The target is a MOSC domain-containing protein from Clostridium.

Target sequence: MGAVVRELYVFRQRGQPGEAVESAWFRRGIGMEGDRHAAGGERQTSLLAGETRDWMEKQTEPGLCFRRYKANLITEGIDTTQLNTGDLLAAGGAVFRVSGYGKKCFPECIYHEKGVFCRLSAGAIFLEVIRDGYVSVSDEIMKLNKKEEL

Starting minibinder: GRERRIAELKRQIKEKRAEFYRVVDEQPEDDNGLPNYSPEVLARLVAIVKQREALRAQLAAAEAAQ

Structure prediction before any mutation:
Amino acid sequence: MGAVVRELYVFRQRGQPGEAVESAWFRRGIGMEGDRHAAGGERQTSLLAGETRDWMEKQTEPGLCFRRYKANLITEGIDTTQLNTGDLLAAGGAVFRVSGYGKKCFPECIYHEKGVFCRLSAGAIFLEVIRDGYVSVSDEIMKLNKKEEL
Amino acid sequence: GRERRIAELKRQIKEKRAEFYRVVDEQPEDDNGLPNYSPEVLARLVAIVKQREALRAQLAAAEAAQ
Repeated sequence: MGAVVRELYVFRQRGQPGEAVESAWFRRGIGMEGDRHAAGGERQTSLLAGETRDWMEKQTEPGLCFRRYKANLITEGIDTTQLNTGDLLAAGGAVFRVSGYGKKCFPECIYHEKGVFCRLSAGAIFLEVIRDGYVSVSDEIMKLNKKEEL
Repeated sequence: GRERRIAELKRQIKEKRAEFYRVVDEQPEDDNGLPNYSPEVLARLVAIVKQREALRAQLAAAEAAQ
């Protein structure tokens, strides 16, 4: 078993927690259907490595970002430290392009101040949907090689 | 005694972490999943962390004296 979509969240309204869903439609160029961030652009879709979320939950040192970061996809088995802008990920029927990492550290953060590696800095990424598709919890997710057919 | 002080310090350290996250949770949601704390809130959060660090130093000292 390779990497999988562990969880999916839609964020329908500002100020409300994300709603866990079993599946969702991802619209090319727009993002996750029903999600308030699905307005196109580089931040239309977000992914957090589940291992990074697990790591944050275990930290005794509190982090400025740990409870604030949101993600549409929570994955298991994707090493986000090996992803670069432009890389392609396939999940279910959808294809995504990595558009960037979503975190700039506060100088005041205890992790930054002490020079301790914060896994969130590499564990949270933004995606653009480049092929429409339905994605469900437990779908395999994988990095595509160059020139994968879309 | 010393054991009571160690237990109290551990409790206070745990309480400071909880206080930190209560402040975080009170803040309105930002649009892009990144925190956007006002300077005043950021200073408050940093102060809580520094208070927690001071308590951890006191705990380490108390444990070393055992």

Nothing here rests on measurement: every structure and every effect on binding is a computed prediction.

## Mutant 1: F20D and E53R

In the binder's first helix, F20 rests on target P62, G63 and L64. In its second, E53 touches target I110 and forms a salt bridge with K114. Are F20D and E53R together a predicted improvement on the starting design?

Result: No, they are a large step backward. No reliable pose emerges. Plausibly, aspartate suits the nonpolar patch poorly, and arginine is repelled by target K114.

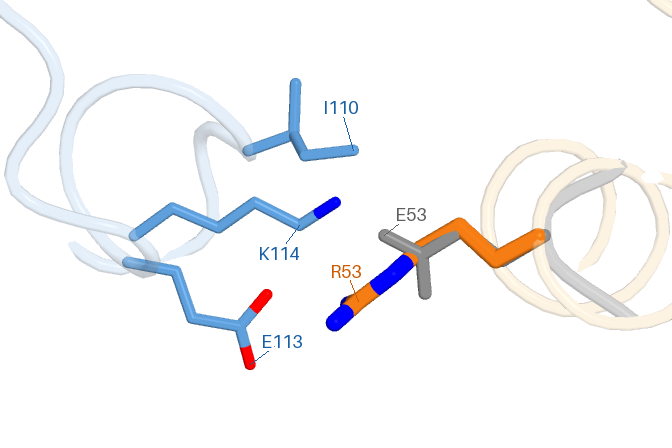
E53R overlaid on the earlier pose near target I110, E113 and K114, with the old side chain gray, the new one orange and target residues blue. The close-ups each come from a single predicted structure, whose polar contacts are dashed; the discussion ignores those that don't recur across predictions.

## Mutant 2: K50R and E53M

Binder K50, in the second helix, has no lasting target contact, while E53 meets target I110 and K114. Would K50R with E53M make a stronger or a weaker candidate?

Result: Stronger, the prediction suggests, and this becomes the current lead. R50 also finds no steady partner, while M53 lies against target E61. Removing a negative charge near that glutamate may help, though neither change is tested alone.

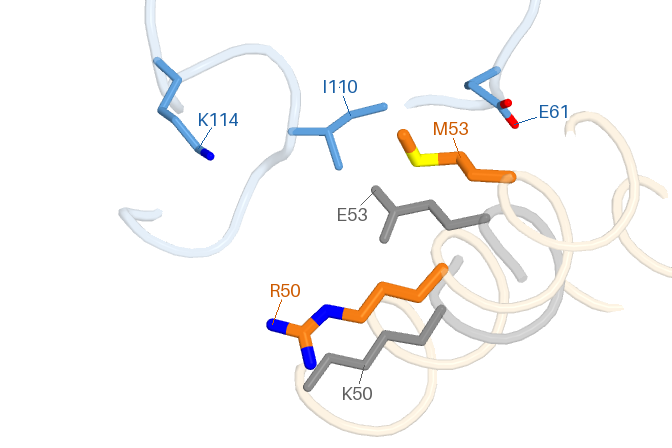
E53M and K50R, with target E61, I110 and K114.

## Mutant 3: Y37M and V49N

Binder Y37, in the loop between the helices, hydrogen-bonds to the backbone of target L64 and packs against L64 and F106. Binder V49 touches target I110. Would Y37M with V49N be a step backward?

Result: Yes, predicted binding worsens sharply. The binder has no dependable placement. Methionine lacks tyrosine's ring and hydroxyl, and asparagine is polar, so both nonpolar contacts may suffer.

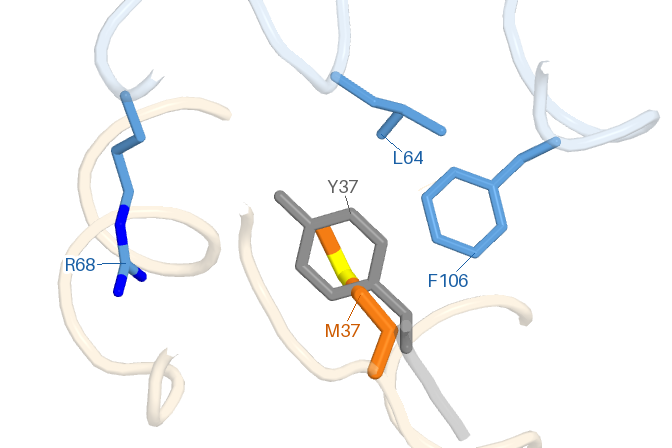
Y37M, with target L64, R68 and F106.

## Mutant 4: Y37E and L42Y

Binder Y37 shares target L64 and F106 with second-helix L42, which also touches target E108. How does a mutant with Y37E and L42Y bind compared with the current lead?

Result: It is predicted to bind far more weakly. Again the pose is uncertain. Glutamate brings charge to a greasy surface, and tyrosine may crowd position 42.

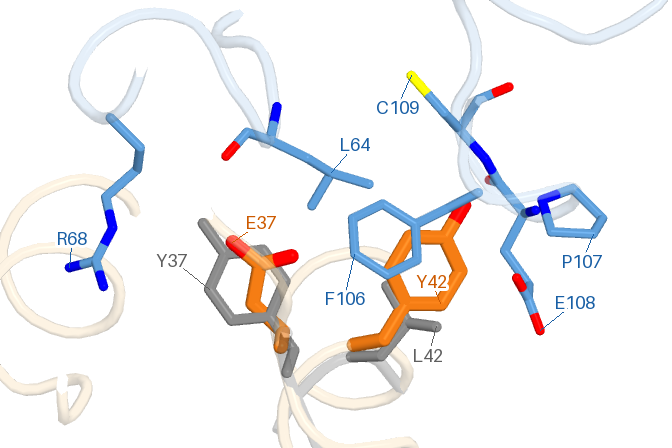
L42Y and Y37E overlaid on the earlier pose, with target L64, F106 and E108.

## Mutant 5: L34K and L45I

Binder loop residue L34 leans on target Y69 and K103, and second-helix L45 on target L64. Do L34K and L45I improve on the current lead?

Result: No, the prediction is much worse. I45 still meets target L64, but K34 only grazes G102 and K103, and binder Y21 loses its hydrogen bond to target G63. Placing one lysine beside another is a likely cost.

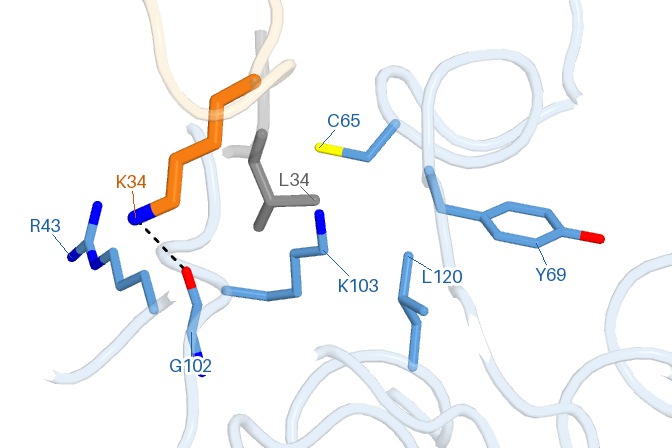
L34K, with target Y69, G102 and K103.

## Mutant 6: E29D and V49L

Binder loop residue E29 touches target R14 and G15 and forms salt bridges with R36 and K70. Binder V49 sits on target I110. Would E29D with V49L be a stronger or a weaker candidate?

Result: Weaker, according to the prediction. D29 keeps both salt bridges but stops packing against target K70, and L49 shifts to target P62. Leaving I110 may matter, although the contacts give no clear explanation.

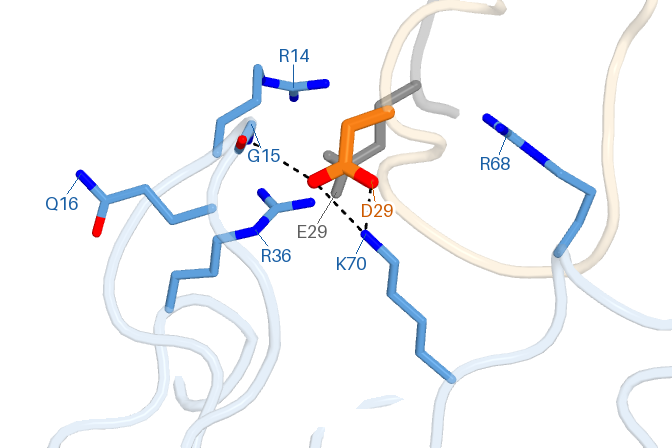
E29D, with target R14, G15, R36 and K70.

## Mutant 7: F20Q and D31E

Binder F20 covers target P62 to L64, and loop residue D31 pairs with target R14. Would F20Q with D31E set the binder back?

Result: Yes, predicted binding falls steeply. Q20 only brushes the patch, and E31 holds no steady contact. Position 20 seems to need a nonpolar surface, and at 31 the right charge may be insufficient if the length is wrong.

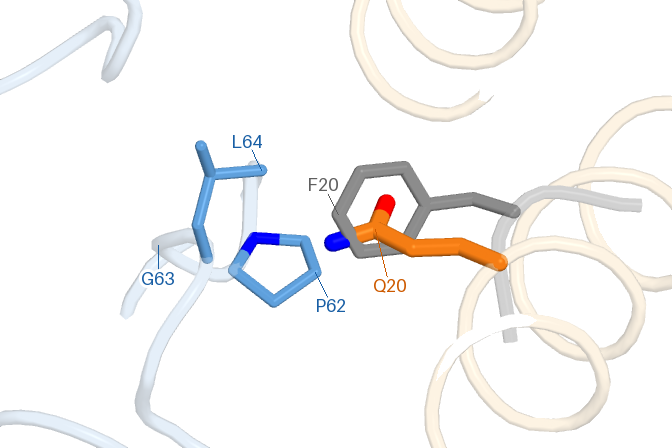
F20Q, with target P62, G63 and L64.

## Mutant 8: G33Y and L34F

In the binder's loop, G33 scarcely reaches target R68, while L34 lies on target Y69 and K103. How does a mutant with G33Y and L34F bind beside the current lead?

Result: It is predicted to bind more tightly and takes over as the current lead. Y33 packs against target H37, S46, K70 and F126 and hydrogen-bonds to the backbones of R43 and K70. F34 keeps leucine's partners and adds target L120, A124 and F126. The two rings probably fill space that was left empty.

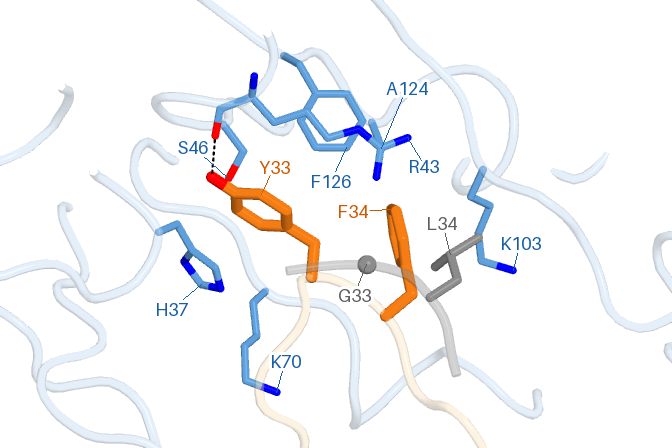
G33Y and L34F, with target H37, S46, K70, K103, A124 and F126.

## Mutant 9: D25P and N32D

Binder D25, in the first helix, forms a salt bridge with target R67. Loop residue N32 lightly touches target H37 and K70. Are D25P and N32D an improvement?

Result: No, they are a major predicted setback. P25 only grazes target R68, and D32 grazes K70. The salt bridge disappears, as does binder V24's backbone hydrogen bond to target R68, so proline may be distorting the helix end.

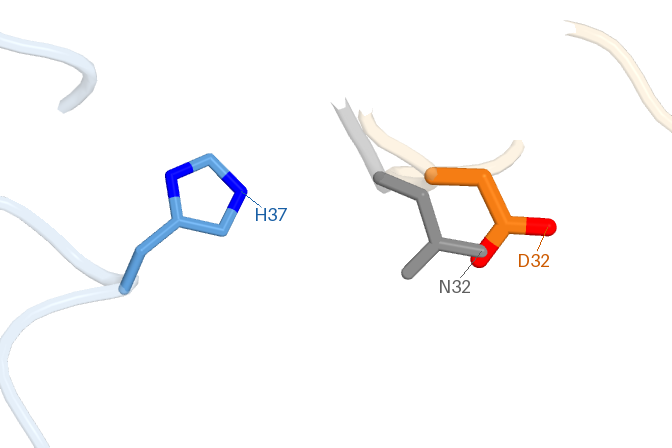
N32D, with target H37.

## Mutant 10: E29Q and R50Y

Binder E29 now lies along target G15 to P17 and pairs with K70, while binder R50 has a salt bridge with target E113. Would E29Q with R50Y be a stronger or a weaker candidate?

Result: Neither; the prediction is about level, and the current lead stays. Q29 keeps only target G15, while Y50 packs on target I110 and hydrogen-bonds to E113. Either the salt bridges are dispensable or gains offset losses.

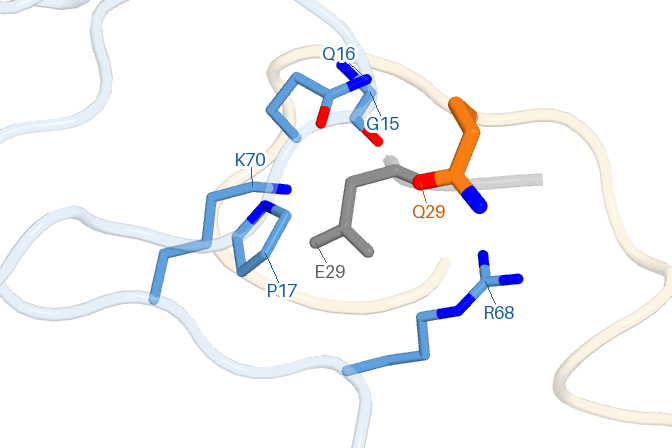
E29Q, with target G15, Q16, P17 and K70.

## Mutant 11: D31N and L45A

Binder D31 forms a salt bridge with target R14 and hydrogen bonds with G15, R36 and H37. Binder L45 rests on target L64. Would D31N with L45A be a step backward?

Result: Yes, predicted binding worsens. N31 retains just a hydrogen bond to target R36, and A45 hardly reaches L64. Lost charge and lost bulk could each contribute.

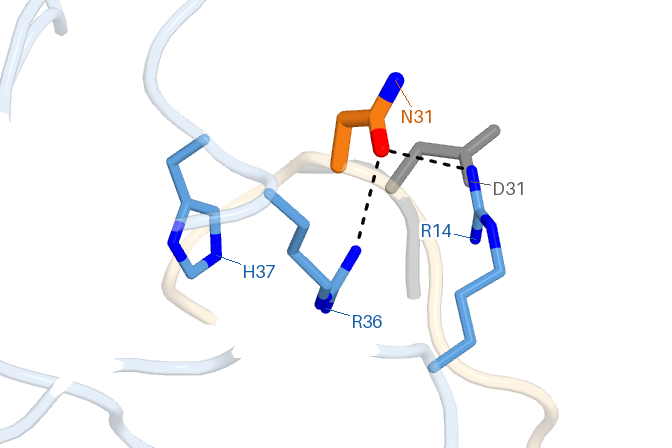
D31N, with the old binder overlaid on the new pose near target R14, R36 and H37.

## Mutant 12: D25V and Y33E

Binder D25 pairs with target R67, and Y33 nestles among target H37, S46, K70 and F126. How does a mutant with D25V and Y33E compare in binding?

Result: It is expected to bind more weakly than the current lead. V25 cannot form the salt bridge. E33 touches target H37, Y69 and F126 but lacks tyrosine's hydrogen bonds, suggesting that it fills this site less well.

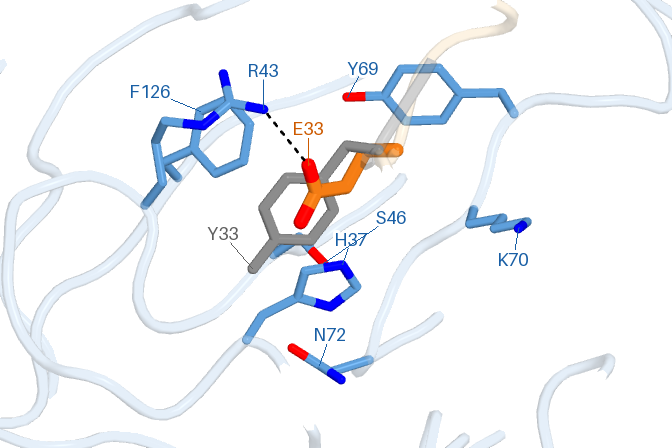
Y33E, with target H37, S46, Y69, K70 and F126.

## Mutant 13: E29R and N32D

Binder E29 runs along target G15 to P17 and pairs with K70, while N32 makes only glancing contact with target H37 and K70. Are E29R and N32D an improvement?

Result: Yes, a predicted improvement, and both enter the current lead. R29 keeps target G15 to P17 and adds R68, despite their like charges. D32's backbone hydrogen-bonds to target K70. Packing may matter more than charge at 29, and N32D's presence here points to D25P as the likelier problem in mutant 9.

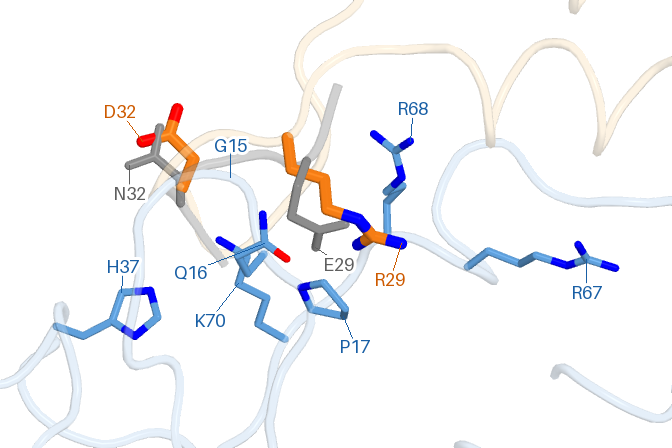
E29R and N32D, with target G15, Q16, P17, R68 and K70.

## Mutant 14: Y21D and F34K

Binder Y21, in the first helix, packs against target P62 and R67 and hydrogen-bonds to the G63 backbone. Binder F34 contacts target Y69, K103, A124 and F126. Would Y21D with F34K make a stronger or a weaker candidate?

Result: Weaker, as modelled. D21 gains a salt bridge with target R67 but gives up P62 and G63. K34 moves toward target K104 and F106, keeping only K103 of its old partners. The new polar contacts apparently cannot repay the loss of two rings.

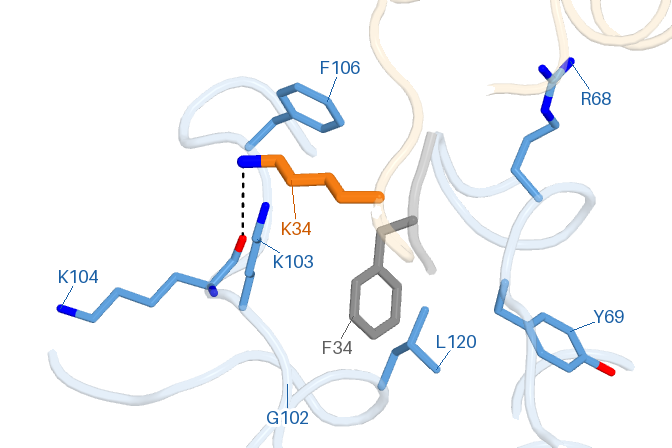
F34K, with target Y69, K103, K104 and F106.

## Mutant 15: F20M and Y21F

Binder F20 and Y21 together cover target P62 to L64 and R67, with Y21 hydrogen-bonded to G63. Would F20M with Y21F be a step backward?

Result: Yes, predicted binding declines. M20 keeps target P62 and L64, while F21 keeps only R67. Both lose G63, so the ring at 20 and the hydroxyl at 21 may offer more than greasiness alone can.

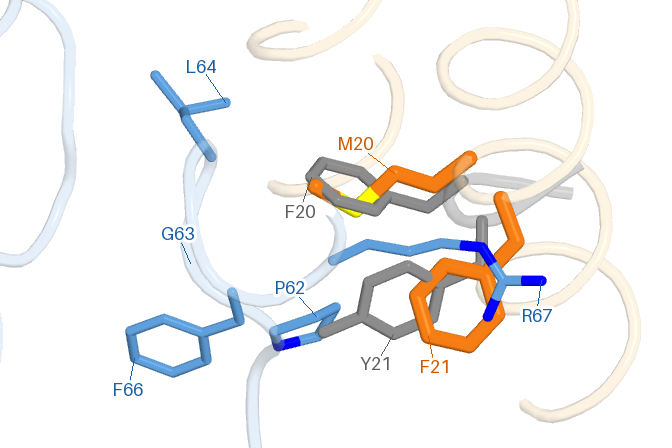
F20M and Y21F, with target P62, G63, L64 and R67.

## Mutant 16: P28G and R29M

The backbone of binder loop residue P28 hydrogen-bonds to target R68, and R29 packs along target G15 to P17 and R68. How does a mutant with P28G and R29M bind?

Result: More weakly than the current lead, by prediction. G28 keeps its hydrogen bond, but M29 touches only target G15, and binder Q27 and D32 lose backbone hydrogen bonds. Since Q29 was tolerated with equally little contact, glycine may be loosening the loop.

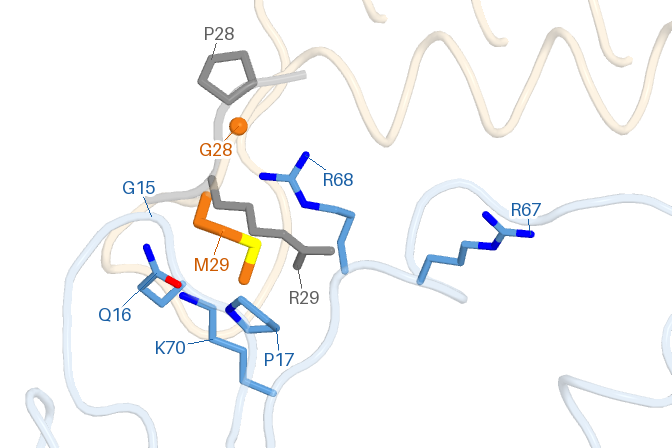
R29M and P28G, with target G15, Q16, P17 and R68.

## Mutant 17: D31Y and P35F

Binder D31 now forms salt bridges with target R14 and R36, and loop residue P35 sits on target C65 and R68. Do D31Y and P35F improve on the current lead?

Result: No, they are a large predicted step backward. F35 adds target K103 and F106, but Y31 loses both salt bridges and only skims the surface. The extra packing seems unable to make up for the lost charge pairing and, perhaps, proline's rigidity.

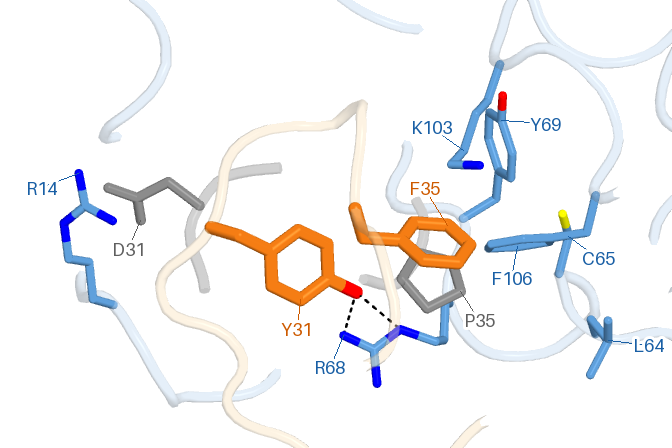
D31Y and P35F, with target R14, C65, R68, K103 and F106.

## What the target wants

The best design is mutant 13, carrying E29R, N32D, G33Y, L34F, K50R and E53M. It has a confidently modelled interface and is predicted to bind far better than the start.

Final sequence: GRERRIAELKRQIKEKRAEFYRVVDEQPRDDDYFPNYSPEVLARLVAIVRQRMALRAQLAAAEAAQ

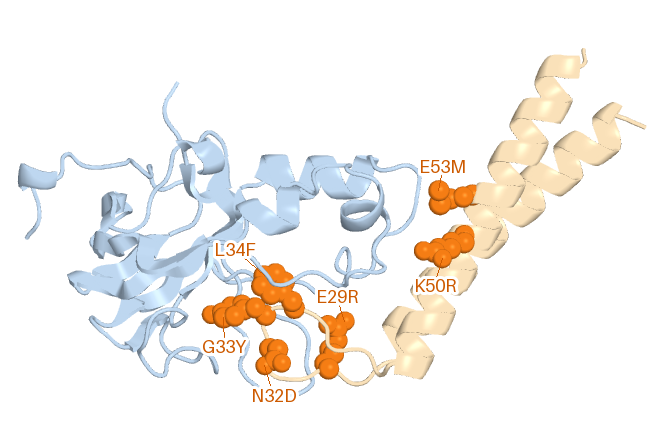
The final complex, with the target pale blue, the binder pale orange and the side chains that differ from the start as orange spheres.

Because changes came in pairs, each position's role is an inference. The predictions favor aromatic binder residues at two sites: F20 and Y21 over target P62 to L64, and Y33 and F34 around target F126. Binder Y37, L42 and L45 supply further nonpolar cover for target L64, as V49 and M53 do for target I110.

They also favor aspartate at binder 25, facing target R67, and at 31, facing target R14 and R36. The loop's backbone should stay placed to hydrogen-bond with target R68 and K70, probably helped by binder P28 and P35. Binder positions 29 and 50 appear more tolerant, though the best design has arginine at both.

The predictions argue against replacing the binder's rings with charged or polar side chains, putting proline at 25 or glycine at 28, and altering the length or charge of D31.